Biochemist: A phenylalanine stands out in this target site, with side chains from both helices of an 85-residue minibinder gathered around its ring. The target is a DUF2867 domain-containing protein from Photobacterium, possibly just one domain of it.

Target sequence: MIKTVSVPRSPLLEQSLPEAQFADAYEVALADPSQDIWEITYKLFTEGQQDWIKALMGLRNLLVAPFGLKTGPMNDGEQVSQERIGIFKVYEKTGNEVLLGENDRHLDFRISVLKDETNSTLTVTTQVDMHNVLGRAYMRVIEPFHRMIVKSMIRQAKNKGVF

Starting binder: DIIIIILLLIAALMMSKFDEYEDIFDELEEKYEEREEKKEKLEKGGDDDELEKEIEKLEKEIEKLEKKLDVLMPLYFIFMIFFMN

Here is the predicted structure of the unmutated complex.
């Protein structure tokens, strides 16, 4: 069962995105509290349809490259200065938490995957710092879909035995 | 800008299907809870062929609903990818 919970206290999130205006958190039971948090996080975000995401990033980069817009690195084995899982940058890794996200001109976001070994739980937290009207408009459109997507990703990973 | 046109098209598609996806998602949540309750009964009660058949039917219903939602995740990530710069 996936529970909606209060955002856990996380120094990583506080340091990375102190001005976030949006936050939600979802908690689920963790079958093996000793499982490596990096393995859990990597599989959580790659067991979905990441191959089609790579194709779409390639298409986006092709469409915008002639206009001088920044192309992002892909999760395809390219050498980059910062570690990534798909479209997300890895900001921090600890023994019990992985912090992902991206900065954009309209909004910054972070996704925290935090395990609690004592209570055998996994919490996926999203925080967003919206910079302008377009960032706020985006969040108004995406917010209801966001909850469906995050719950679906967690459930799919649970069903596949990822955690 | 071509990116803006793409974002508007994806947003329109997502919004036109939102009520359908929400209904499917809500039904799926109910069936997951029902499945969990029945599996707990089976574990506590031992052999129960009728309960096993009920769980099997429920698994098939869940699978059908999951397939209907399979397109939502790509649409969400497409919208995010084109929004981010």

What are we judging the substitutions on?

Structural biologist: Structures and outcomes are both computed rather than measured, with each verdict on binding drawn from how a predicted interface scores. Every round alters the best design so far and is compared with it.

Biochemist: What does p.Met84Phe do in the binder's tail?

Structural biologist: The modelled interaction gets much weaker. Met84 lies against target Glu102 and Phe109, and its backbone hydrogen-bonds to target Arg60. With phenylalanine the binder cannot be placed reliably, perhaps because a rigid ring fits poorly where a flexible chain sits.

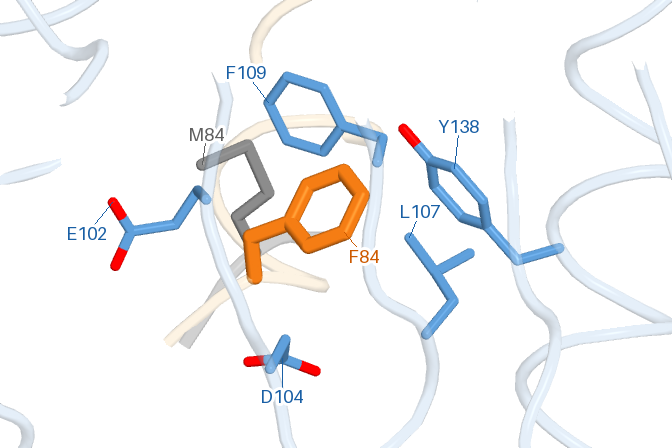
Binder p.Met84Phe is shown with the old side chain gray, the new one orange, and target residues including Glu102 and Phe109 blue. Throughout, dashed lines are the polar contacts of just the one model drawn; a bond that most other predictions lack is treated as absent in the text.

Biochemist: And p.Glu22Phe, in the first helix?

Structural biologist: It scores far below the starting design. Glu22 only grazes target Met148, yet the variant has no dependable binding position. That light contact doesn't explain so large a drop.

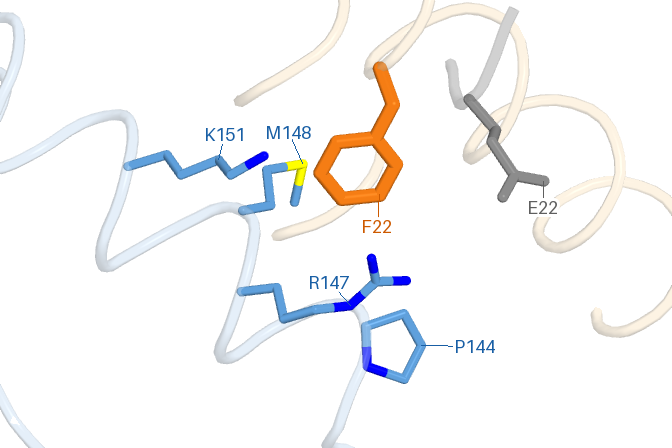
Binder p.Glu22Phe appears with target Pro144, Arg147, Met148 and Lys151.

Biochemist: What about p.Glu33Asp, further along?

Structural biologist: It is predicted to be helpful and is carried forward. Glu33 has no lasting target contact, while the shorter aspartate just brushes target Met1. Binder Phe77 and Met80 lose contact with target Phe88, so the gain has no evident explanation.

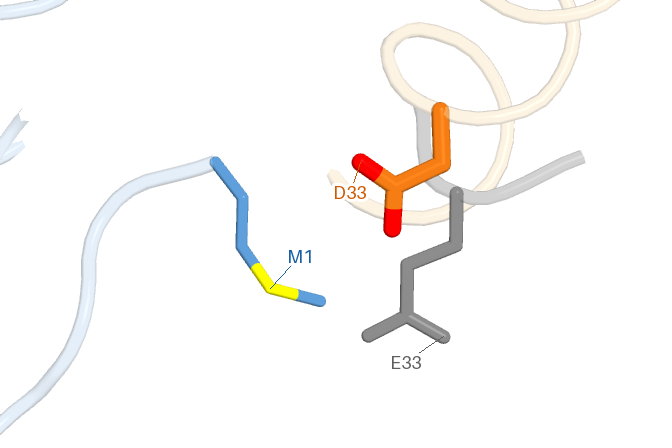
Binder p.Glu33Asp appears with target Met1.

Biochemist: How does p.Asp70Asn fare in the second helix?

Structural biologist: This is expected to be a weaker binder, so Asp70 stays. Aspartate skims target Gln50 and Trp52, whereas the neutral amide skims target Gln156. Binder Met80 regains target Phe88, but binder Leu72 loses target Met148, which may contribute.

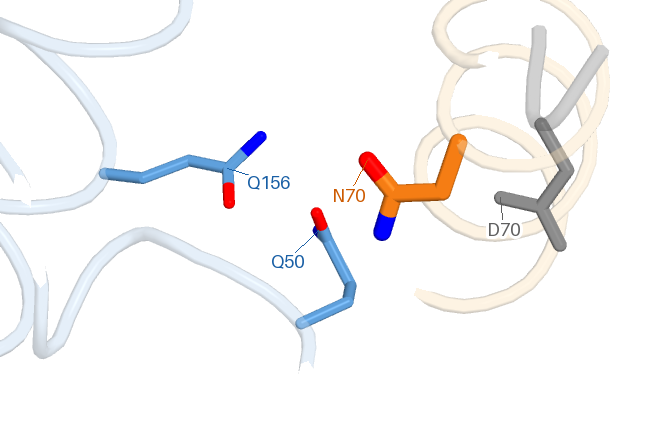
Target Gln50 and Gln156 accompany binder p.Asp70Asn.

Biochemist: What happens with p.Phe77Leu and p.Phe79Gly together?

Structural biologist: The pair is predicted to be very harmful. Phe77 rests against target Ile53 and Ile149, and Phe79 against target Tyr138, Val141 and Ile142. The variant finds no convincing fit. Both substitutions remove hydrophobic surface, and glycine may loosen the helix, but their effects can't be separated.

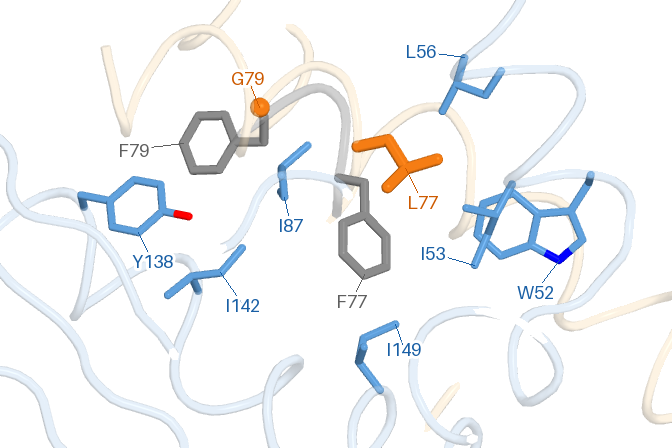
Binder p.Phe77Leu and p.Phe79Gly are overlaid on the earlier pose, with target Ile53, Tyr138, Ile142 and Ile149.

Biochemist: And p.Phe25Lys with p.Pro74Tyr?

Structural biologist: They score far below the best design so far. Originally Phe25 meets target Met148 and Lys151, and Pro74 meets target Trp52; afterwards the placement is uncertain. A positive charge beside that target lysine could be responsible, as could tyrosine's bulk.

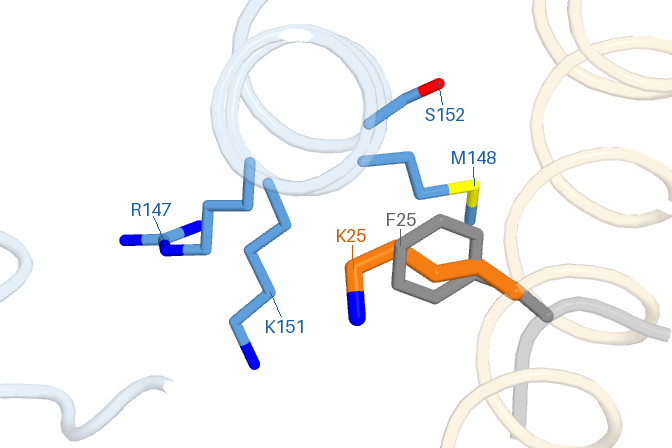
Binder p.Phe25Lys is overlaid on the earlier pose, with target Arg147, Met148 and Lys151.

Biochemist: What comes of p.Tyr32Trp plus p.Tyr76Leu?

Structural biologist: The modelled interaction gets weaker. Trp32 keeps tyrosine's contact with target Arg155 and adds target Lys158. Tyr76 touches target Ile142, His146 and Ile149, hydrogen-bonding to the histidine, while Leu76 reaches target Phe145 and Ile149 without that bond. Binder Leu72 also loses packing. These losses may outweigh new salt bridges from binder Asp26 and Glu29.

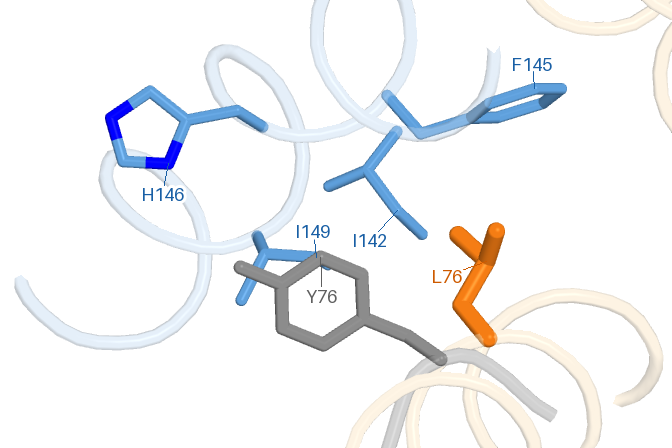
Binder p.Tyr76Leu appears with target Ile142, Phe145, His146 and Ile149.

Biochemist: How about p.Met14Tyr with p.Glu22Val?

Structural biologist: A much weaker binder is expected. Met14 sits against target Phe145, the phenylalanine you mention, and Glu22 now rests on target Met148. No trustworthy arrangement emerges for the variant. Tyrosine might crowd the ring, or valine might suit the helix poorly.

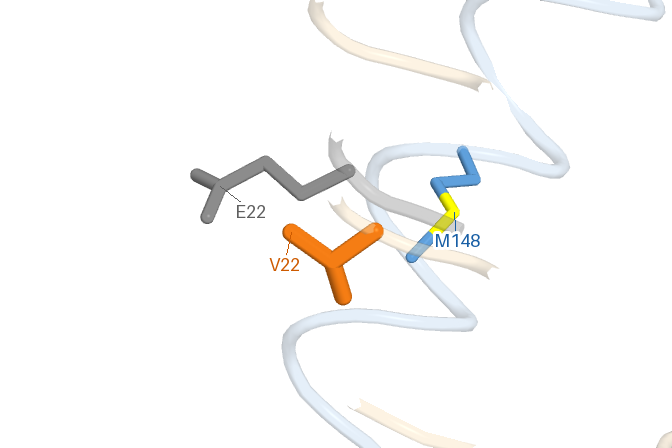
Target Met148 is drawn with binder p.Glu22Val.

Biochemist: And p.Glu22Met with p.Tyr76Trp?

Structural biologist: The modelled interaction gets far weaker. Glu22's contact with target Met148 and Tyr76's hydrogen bond to target His146 are both at stake, but the new complex is too uncertain to read. Tryptophan may be too large here, though neither substitution is isolated.

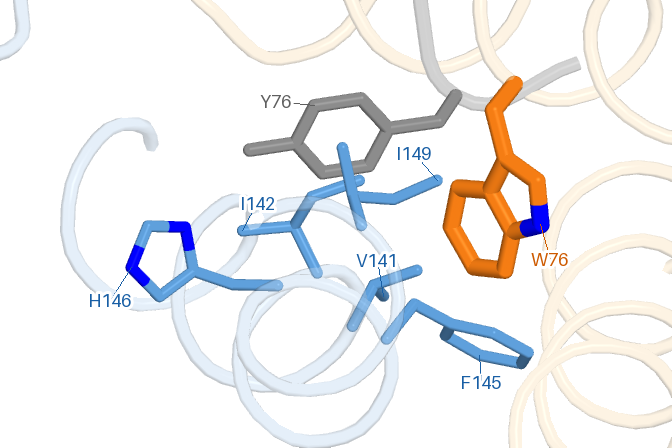
Binder p.Tyr76Trp is overlaid on the earlier pose, with target Ile142, Phe145, His146 and Ile149.

Biochemist: What do p.Met15His and p.Glu22Leu do?

Structural biologist: Together they are predicted to be strongly harmful. Met15 grazes target Phe145 and Glu22 meets target Met148, while their replacements can't be located with confidence. Every variant with a hydrophobic residue at 22 fares badly, suggesting that its charge matters, although only phenylalanine is tried alone.

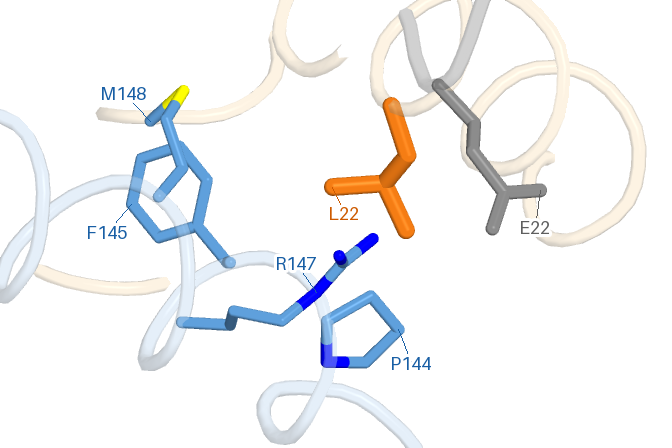
Binder p.Glu22Leu appears with target Pro144, Phe145, Arg147 and Met148.

Biochemist: What about p.Phe18Tyr?

Structural biologist: It scores above the best design so far and is kept. Either ring lies against target Pro144, Phe145 and Met148, so the added hydroxyl preserves that packing. Binder Phe25 and Asp26 gain target Arg147, the latter through a salt bridge, and binder Ile81 gains target Leu56. Those shifts may account for the result, despite binder Glu22 losing target Met148.

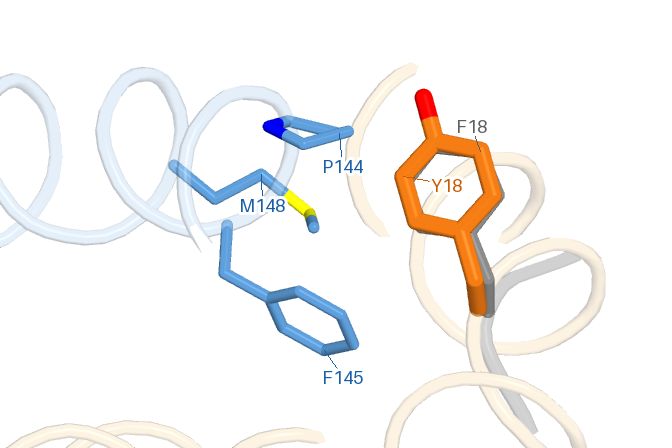
Target Pro144, Phe145 and Met148 accompany binder p.Phe18Tyr.

Biochemist: And p.Pro74Lys with p.Ile78Thr, in the second helix?

Structural biologist: The modelled interaction gets stronger, and both are retained. Position 74 still meets target Trp52, and 78 still meets target Leu56. Binder Arg35 gains a hydrogen bond to target Asn159, and binder Glu66 reaches target Gln156. Removing proline may regularize the helix, but the credit belongs to the pair.

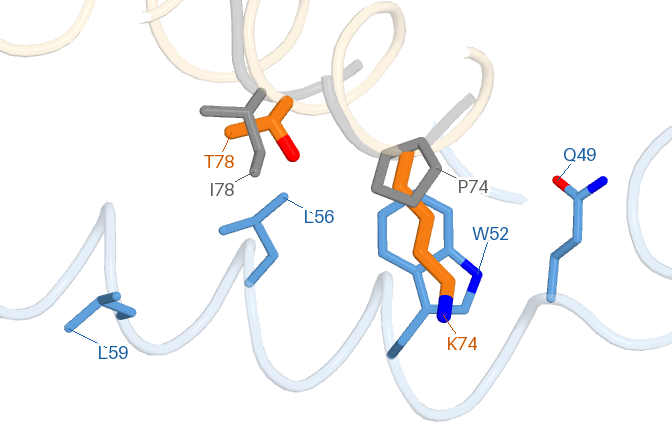
Binder p.Pro74Lys and p.Ile78Thr appear with target Trp52 and Leu56.

Biochemist: How do p.Leu72Ile and p.Phe79Trp fare?

Structural biologist: They score far below the best design so far. Ile72 keeps leucine's contacts with target Phe145 and Ile149. Trp79 keeps target Tyr138 and Ile142 but loses Val141. Branching at 72 or bulk at 79 might strain the fit, though the modest contact changes hardly explain the drop.

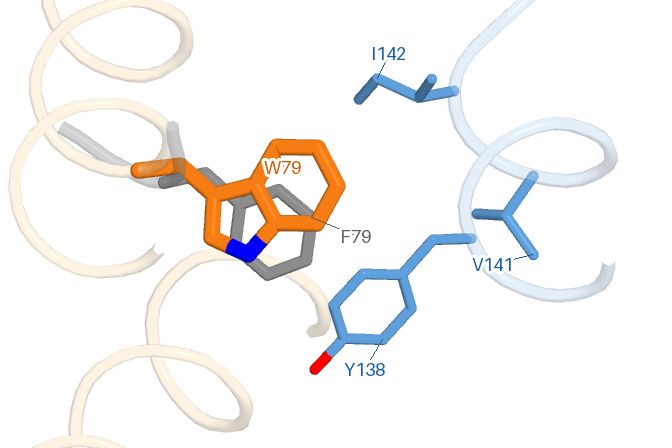
Binder p.Phe79Trp appears with target Tyr138, Val141 and Ile142.

Biochemist: What about p.Leu28Ala with p.Glu36Asp?

Structural biologist: This is expected to be a stronger binder, so both go forward. Neither residue at 28 engages the target steadily, nor does Glu36, but Asp36 forms a salt bridge with target Arg155. Binder Glu66 also hydrogen-bonds to target Asn159. These polar links plausibly help, though alanine may contribute too.

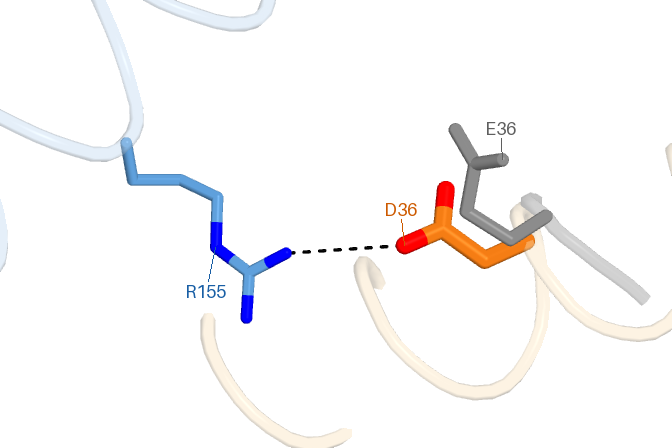
Target Arg155 is drawn with binder p.Glu36Asp.

Biochemist: And p.Met15Leu with p.Glu66Asn?

Structural biologist: The modelled interaction is about unchanged, and neither is adopted. Leu15 settles against target Phe145, which methionine only brushes. Asn66 keeps target Gln156 but lacks glutamate's hydrogen bond to target Asn159, perhaps because it is shorter.

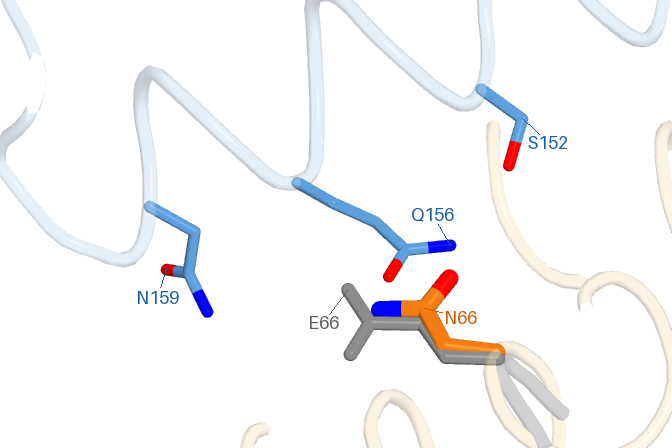
Binder p.Glu66Asn appears with target Ser152, Gln156 and Asn159.

Biochemist: What does p.Lys17Asn do?

Structural biologist: It is predicted to be harmless, but brings no gain and isn't kept. Neither side chain holds a target contact, which may explain why the charge is dispensable.

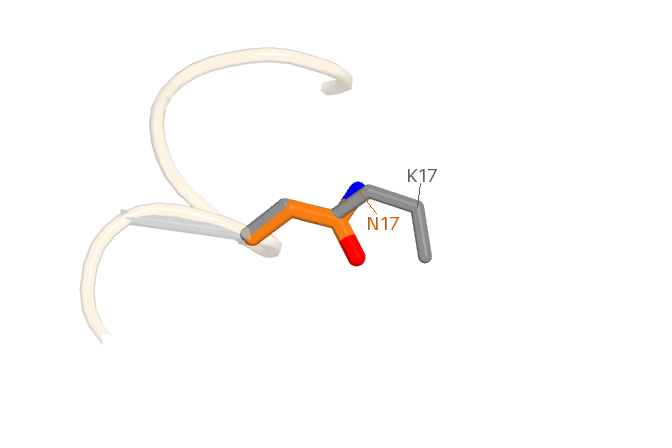
Binder p.Lys17Asn is shown with no target residue near enough to draw.

Biochemist: How about p.Asp70Asn together with p.Met80His?

Structural biologist: They score level with the best design so far, which stays. Either residue at 70 now hydrogen-bonds to target Gln156. Met80 lies against target Ile87 and Phe88, whereas His80 meets target Phe109 and hydrogen-bonds to target Tyr138. Asparagine's earlier penalty may depend on its surroundings or be offset by histidine.

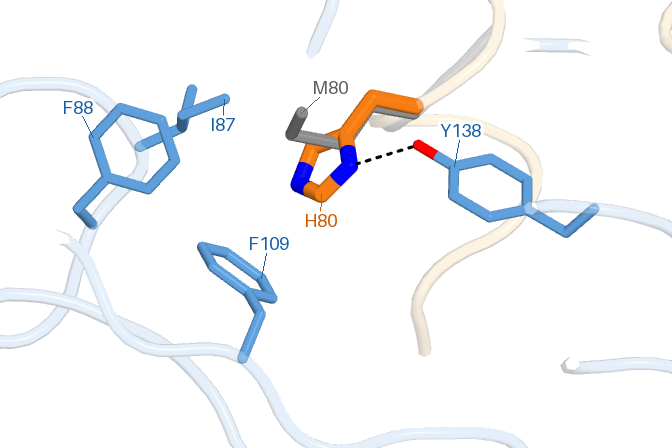
Target Ile87, Phe88, Phe109 and Tyr138 accompany binder p.Met80His.

Biochemist: And p.Met15Leu alone?

Structural biologist: Predicted binding is about the same, so Met15 remains. Methionine grazes target Val141 and Phe145, and leucine's firmer contact with that ring apparently adds little.

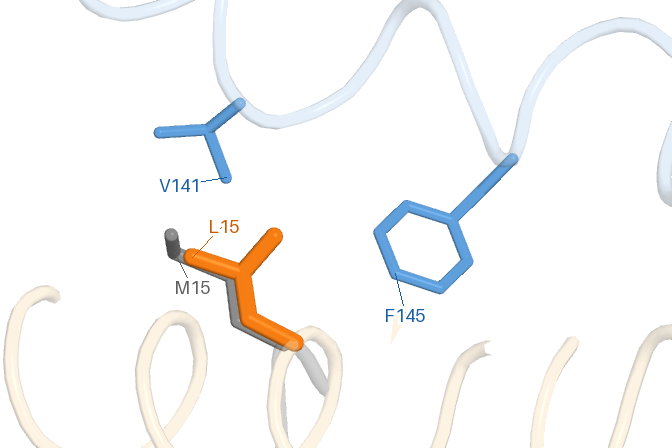
Binder p.Met15Leu appears with target Val141 and Phe145.

Biochemist: Which design comes out best overall?

Structural biologist: The one carrying p.Phe18Tyr, p.Leu28Ala, p.Glu33Asp, p.Glu36Asp, p.Pro74Lys and p.Ile78Thr. It scores far above the start, with a confidently predicted interface.

Final binder: DIIIIILLLIAALMMSKYDEYEDIFDEAEEKYDERDEKKEKLEKGGDDDELEKEIEKLEKEIEKLEKKLDVLMKLYFTFMIFFMN

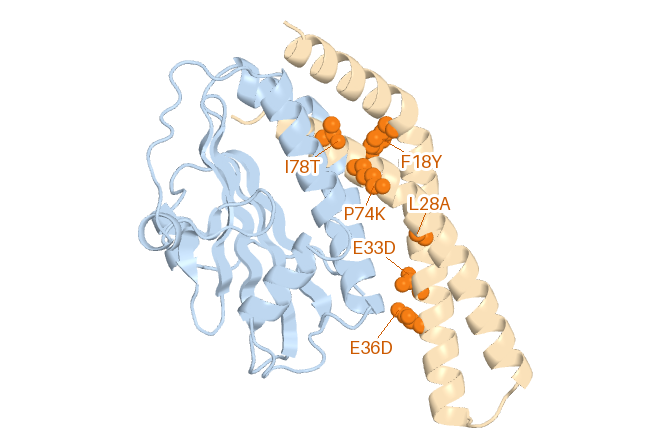
The final complex shows the target pale blue, the binder pale orange, and side chains differing from the start as orange spheres.

Biochemist: So what does this target want from a binder?

Structural biologist: The predictions favor a hydrophobic face with a polar rim. Binder Met14, Tyr18, Leu72 and Tyr76 surround target Phe145, with Tyr76 also hydrogen-bonding to target His146. Binder phenylalanines 25, 77 and 79 cover target Met148, Trp52 and Tyr138, respectively, and flexible Met84 fits beside target Phe109. At the rim, they favor binder acids: Glu22 pairs with target Arg147, and Glu29 and Asp36 with target Arg155. Binder positions 15 and 17 look more forgiving.

They disfavor phenylalanine at binder positions 22 and 84. Less certainly, because the substitutions come in pairs, they argue against other hydrophobic residues at 22, lysine at 25, and shrinking or enlarging the rings at 76 and 79.